A binder for this site on bacterial ribosome-binding factor A has to cope with a chemically mixed surface. Helices, strands and loops put hydrophobic side chains right beside charged and polar groups, and covering the former risks stripping water from the latter without offering a new partner. The variants here were of a 66-residue, two-helix minibinder. All structures and outcomes were computed, and none was measured in the lab.

Target sequence: MKPIRLARIASQLREEISRIIQFDLKDPRIGSLTVLAVEPTEDLKECKVFVSIMGDEANQRTSLRGLEAARGKIQALLSTQIQLRETPILRFELDESQQRTQAIEEKIRAARAEDELAALEREKRGTPAETEPDSDDDLATS

Starting binder: SEAERRAIERLRLEFALQRTLNEYLALVQEHKRRGPGGENERDFRRQARRLIRRIFRYLDRIAALQ

The predicted pose of the binder on its target:
Amino acid sequence: MKPIRLARIASQLREEISRIIQFDLKDPRIGSLTVLAVEPTEDLKECKVFVSIMGDEANQRTSLRGLEAARGKIQALLSTQIQLRETPILRFELDESQQRTQAIEEKIRAARAEDELAALEREKRGTPAETEPDSDDDLATS
Amino acid sequence: SEAERRAIERLRLEFALQRTLNEYLALVQEHKRRGPGGENERDFRRQARRLIRRIFRYLDRIAALQ
């Protein structure tokens, strides 16, 4: 399969699986998670679904078991939403959000040190700095 | 340098993503704890859809920087 078609199908799967999990299932515990990424195989027989789940490790594993138990229903609903020859078998995996968060925190600390050095150099040149790290709405509107 | 600028932008996006993700998951957990109500259900769906779109936009932008 061509890479661009696989990427388009993956984006479509991410959207539809996220909608099904969030809005179309009866189990309220399953809706406390979100889909971050999907990785369908090239033959579309399987698809890994990486999810982020709120809570400690015990809560995450309990929610993952609930999601696995609902796999058949999720696949059935997905088949009504996606025009594929066959619906891939979904495999749910926890995202590495704790490792990602820890790495992000260290990178932010390093970036703050760099920003502090840059601000000191800007003070020598007399140019005011505009530092606006909380511009997520601005990022979203562009 | 170009590589440094991309690394800084990626860090900004990853931090914004984590904040938005925490906001979304907290919204969902509070909604489930309260149980479905008629008036709250429509407002929840609107807020959740908005946050999901922002999460996906951040994820796509991060992927474009690699």

Each mutant was built on the incumbent, meaning the best design so far, and compared with it. The first incumbent was the starting binder, which could not be placed on the target with any confidence.

The predicted effect of F15->Y + A26->S + F56->Y on binding, judged against the incumbent, was a reduction. Each change added a hydroxyl, at positions 15 and 26 in the binder's first helix and 56 in its second. Hydroxyls are costly to bury without a partner, but this mutant had no reliable placement either, so no contact could account for the result.

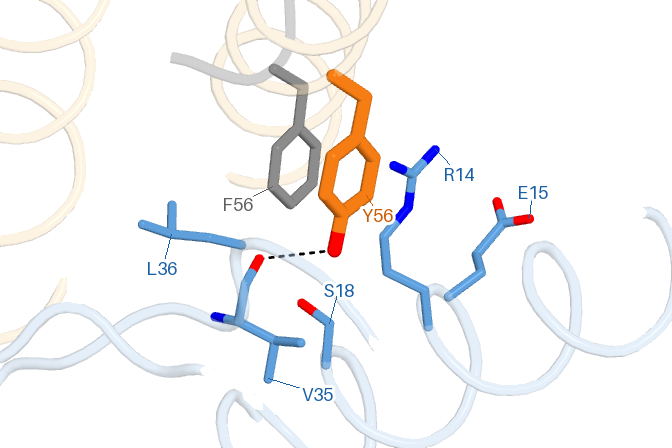
The binder's F56->Y change near target R14, E15, S18, V35 and L36, with the old side chain in gray, the new one in orange and target residues in blue. In every panel, a dashed line is a polar contact in that particular model; the description keeps to bonds found in a majority of the models.

When introduced into the starting binder, L13->V + Y24->L was predicted to impair binding. Both changes shrank side chains in the first helix, and valine suits a helix less well than leucine does. The binding geometry remained uncertain, and neither change could be blamed individually.

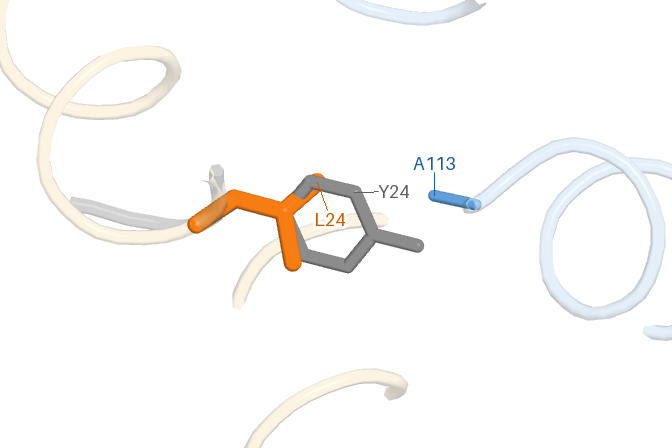
The binder's Y24->L change near target A113, with the old binder overlaid on the new pose.

Given A16->M + R57->M, binding was expected to be essentially unaltered. Methionine is flexible and can adapt to many hydrophobic surfaces, but neither new side chain, one on each helix, found a consistent partner on the target. The starting binder stayed as the incumbent.

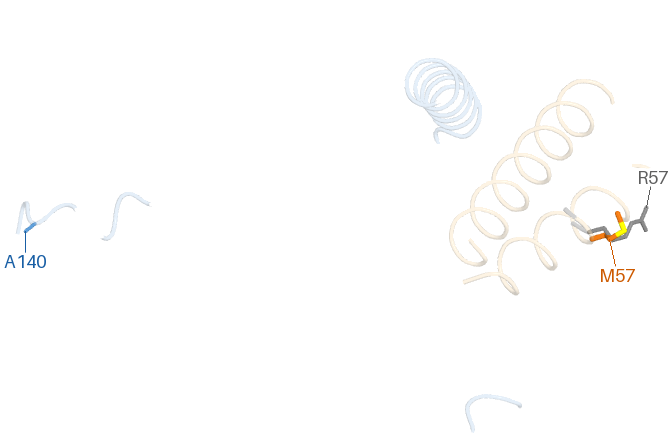
The binder's R57->M change, shown with target A140.

Next assessed was E14->L + V28->S + R54->N, and its modelled binding was weaker than the incumbent's. It removed an acid and a small hydrophobic side chain from the first helix, and a positive charge from the second. With no trustworthy pose before or after, the structural cause remained unknown.

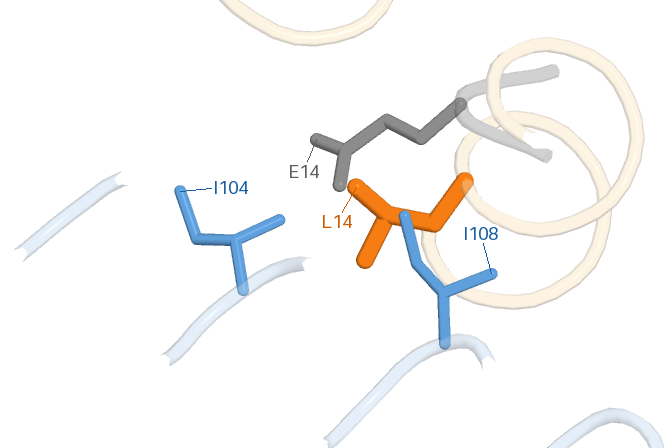
The binder's E14->L change, shown with target I104 and I108.

For E14->L alone, the computed effect on affinity was detrimental. Exchanging this first-helix acid for a hydrophobic side chain was therefore unfavorable in the starting sequence even without the other two changes. Again the binder had no settled position from which to read an explanation.

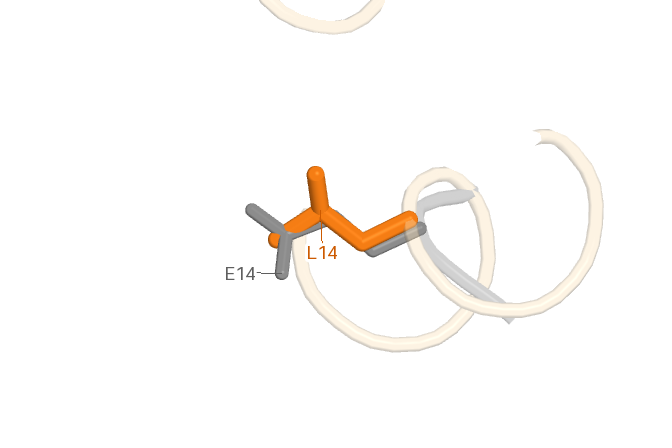
The binder's E14->L change, with the old binder overlaid on the new pose and no target residue near enough to draw.

Judged against the incumbent, Y24->D + L25->F + F56->I brought a reduction in predicted binding. It put an acid and an aromatic ring side by side on the first helix and took a ring off the second. The placement was still too uncertain to interpret, and none of these changes was kept.

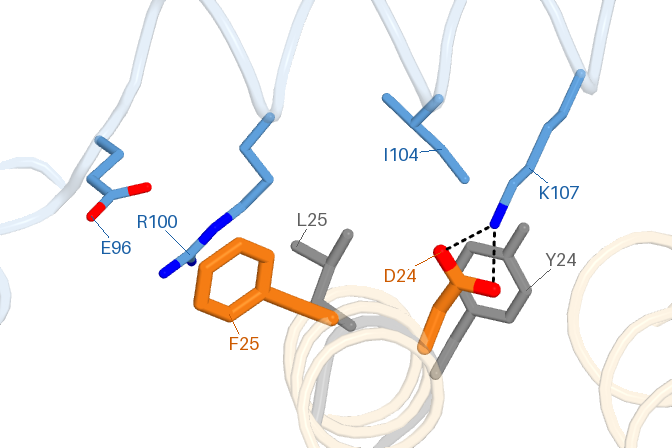
The binder's Y24->D + L25->F changes near target E96, R100, I104 and K107, with the old binder overlaid on the new pose.

Introducing N22->R + Y24->R + F44->Y greatly improved predicted binding, and the binder now took up a well-defined position. On the first helix, R22 lay against target M54, while R24 hydrogen-bonded to target T34 and to the backbone of target G31, S32 and L33. On the second helix, Y44 rested against target F23.

Arginine carries several hydrogen-bond donors at the end of a long arm, a good match for the exposed carbonyls of a loop. That made R24 a plausible anchor, although the gain could only be credited to the three changes together. This mutant became the incumbent.

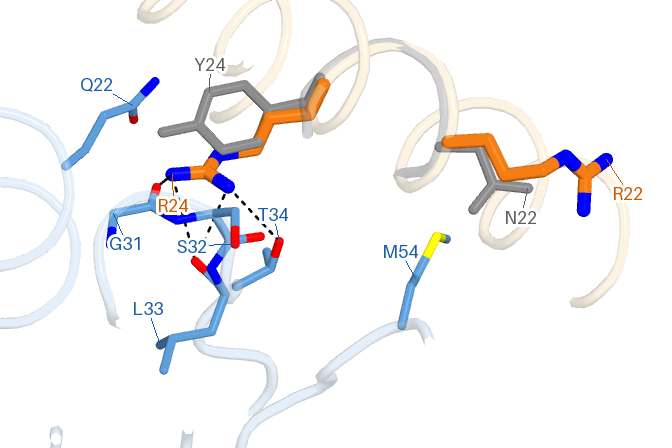
The binder's N22->R + Y24->R changes near target Q22, G31, S32, L33, T34 and M54, with the old binder overlaid on the new pose.

With L11->I + R24->E + I52->V, the expected binding was sharply diminished. In the incumbent, first-helix L11 had nestled against target T101, I104, E105 and I108, R24 had held the target loop, and second-helix I52 had met target Q22. The mutant no longer had a dependable pose. Glutamate cannot donate hydrogen bonds to backbone carbonyls, so R24->E was a reasonable suspect, but reshaping position 11 and shortening position 52 could also have spoiled the fit.

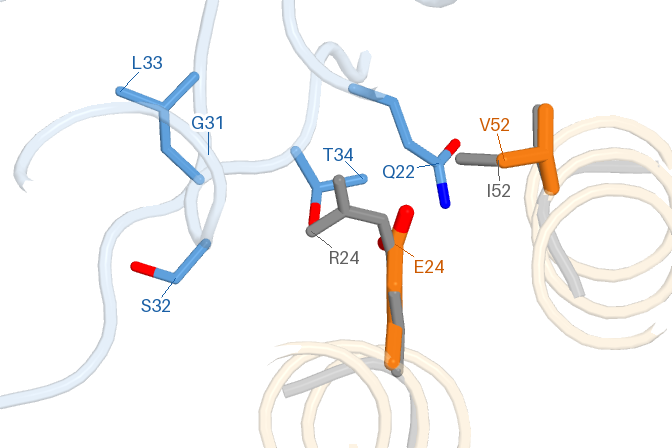
The binder's R24->E + I52->V changes, shown with target Q22, G31, S32, L33 and T34.

E14->L was then assessed in the new incumbent, and its predicted binding was on par with that design's. Binder E14 had formed a salt bridge with target R100, whereas L14 only grazed target T101. The pose shifted, bringing binder F15 onto target I104 and I108 and taking binder I8 off target I108. Two like-charge pairings also disappeared, binder E4 with target D115 and binder R10 with target R100. These gains and losses may have cancelled, and the change was not adopted here.

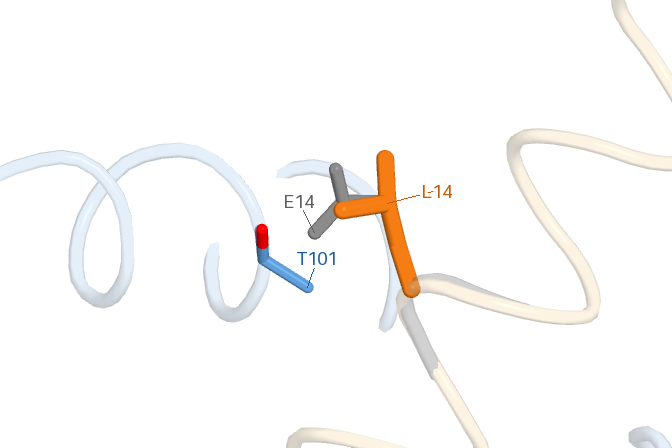
The binder's E14->L change near target T101, with the old binder overlaid on the new pose.

The computed effect of L11->V + Y44->H + A48->L on affinity was strongly detrimental. The shorter V11 still reached target I104 and I108 but lost T101 and E105. On the second helix, H44 failed to hold the tyrosine's contact with target F23, while L48 touched target Q22 and F23 just as alanine had. The binder also shifted, so that its Q18 gained target T101, but its I8 and R10 lost target I108 and I104, respectively. Poorer packing in two separate patches was a likely cause, though no change was isolated.

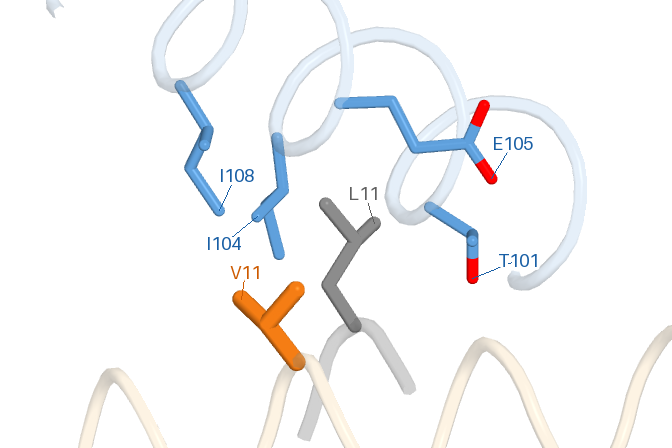
The binder's L11->V change, shown with target T101, I104, E105 and I108.

The effect of R45->L + A48->Q, relative to the incumbent, was a reduction in modelled binding. Both second-helix positions still touched target F23, but position 48 lost target Q22. Binder I52 gained contact with target F23 as binder Y44 lost it. On the first helix, L25 left target S32, and K32 lost its hydrogen bond to the backbone of target P28. The new pair seemed to disturb the fit around the aromatic ring and at the loop, and it was dropped.

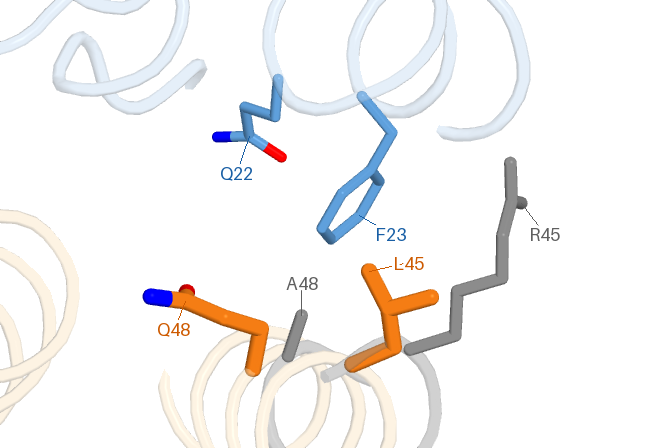
The binder's R45->L + A48->Q changes, shown with target Q22 and F23.

When introduced alone, L59->A improved predicted binding. This second-helix leucine had sat against target L36, whereas alanine only brushed target R14 and L36. Meanwhile, binder L21 gained contact with target S52. One reading is that the leucine was bulkier than the space comfortably allowed, and trimming it let the first helix settle against the target's strands. A side chain can touch the target without being the best size for its place. A59 was carried forward.

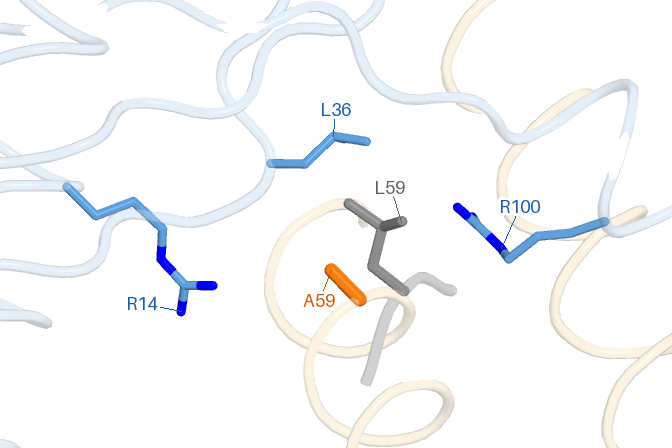
The binder's L59->A change, shown with target R14, L36 and R100.

Given E14->L + R24->K, binding was expected to improve. Position 14 gave up its salt bridge to target R100 and its packing against target R100 and I104. Instead, L14 lay against target T101 and made a backbone hydrogen bond to target Q98. K24 lost the arginine's bonds to the backbone of target G31 and L33, but hydrogen-bonded to target Q22 and T34 and leaned on the latter. Elsewhere, binder R10 gained a hydrogen bond to target S97, and binder F15 met target I104 and E105. Binder A7 left target I108, and binder E4 lost both a salt bridge to target R112 and an unfavorable approach to target D115.

Both changes entered the incumbent. By itself, E14->L had been unfavorable in one background and neutral in another, and R24->K was never tried alone. The gain could thus have come from the lysine, from the pairing, or from leucine fitting better once A59 was present.

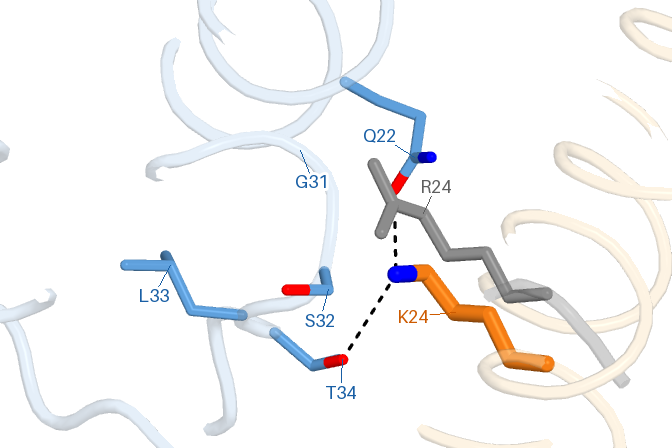
The binder's R24->K change, shown with target Q22, G31, S32, L33 and T34.

For the L21->D mutant, computed binding was far weaker than the incumbent's. L21 had reached from the first helix to target T34, S52 and Q98, spanning strand and helix surfaces. Aspartate made no lasting contact, and the binder adopted a different pose. Although those target residues are polar, they also offer carbon surfaces for a leucine to cover. A short carboxylate there would probably lose its water with no positive charge to compensate. L21 was retained.

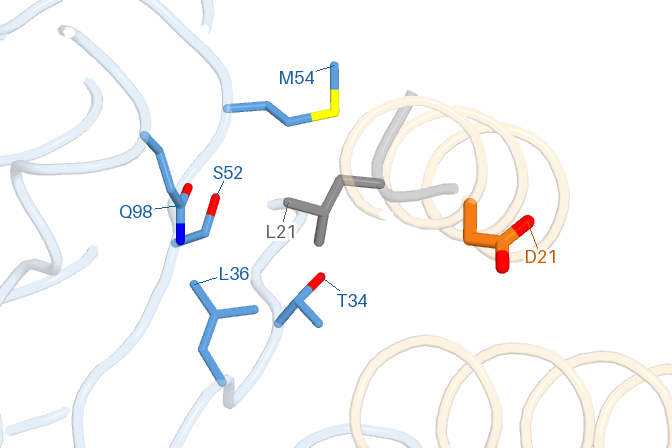
The binder's L21->D change, shown with target T34, L36, S52, M54 and Q98.

Little or no effect on affinity was expected from L14->Q + A48->M. Q14 preserved the backbone hydrogen bond to target Q98 and the contact with target T101, and added a hydrogen bond to target S97. M48 kept target F23 and also reached target Q22, while binder L25 picked up target S32. Against that, binder R10 lost its bond to target S97, and binder L21 lost target S52 and Q98. The new contacts apparently just made up for the old ones, and the incumbent stood.

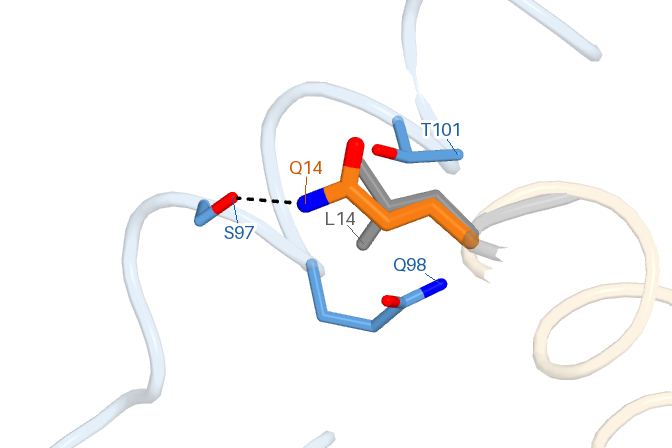
The binder's L14->Q change, shown with target S97, Q98 and T101.

The predicted effect of V28->S, judged against the incumbent, was neutral. Valine and serine alike only skimmed target Q22 and G31, which suggested that this first-helix position contributed little directly. Binder L25 gained target S32, while binder L21 and K32 lost their packing against target S52 and P28, respectively. V28 stayed.

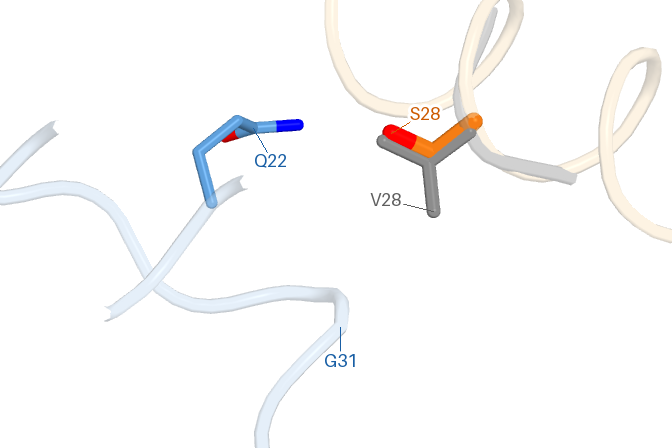
The binder's V28->S change, shown with target Q22 and G31.

The best design overall was therefore E14->L + N22->R + Y24->K + F44->Y + L59->A relative to the start. It had a confidently modelled interface and far better predicted binding than the starting binder.

Final binder: SEAERRAIERLRLLFALQRTLREKLALVQEHKRRGPGGENERDYRRQARRLIRRIFRYADRIAALQ

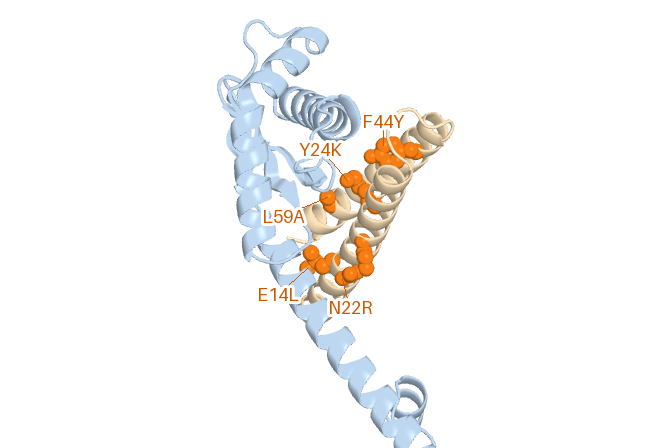
The whole final complex, with the target in pale blue, the binder in pale orange and side chains that differ from the start as orange spheres.

For anyone designing against this site, the predictions favored a largely hydrophobic face on the first helix. Binder L14 and F15 covered the target helix from Q98 to I108, while binder L17, L21 and L25 covered target T34, L36, S52 and M54. Position 21 had the clearest case for a nonpolar side chain, whereas position 14 depended on context and also accommodated glutamine. Long polar side chains bordered this face, with lysine or arginine at 24 hydrogen-bonding to target T34, R22 pairing with target E105, and R10, Q18 and K32 bonding to target S97, Q98 and the P28 backbone, respectively.

On the second helix, the favored design surrounded target Q22 and F23 with Y44, R45, A48, R49 and I52, and kept position 59 small beside target L36. Binder I55 met target T34, and binder F56 and D60 engaged target R14, though none of those three was tested individually. The predictions argued most clearly against an acid at 21. With less certainty, because the changes came in groups, they also disfavored an acid at 24, a beta-branched residue at 11, histidine at 44, and leucine at 45 combined with glutamine at 48.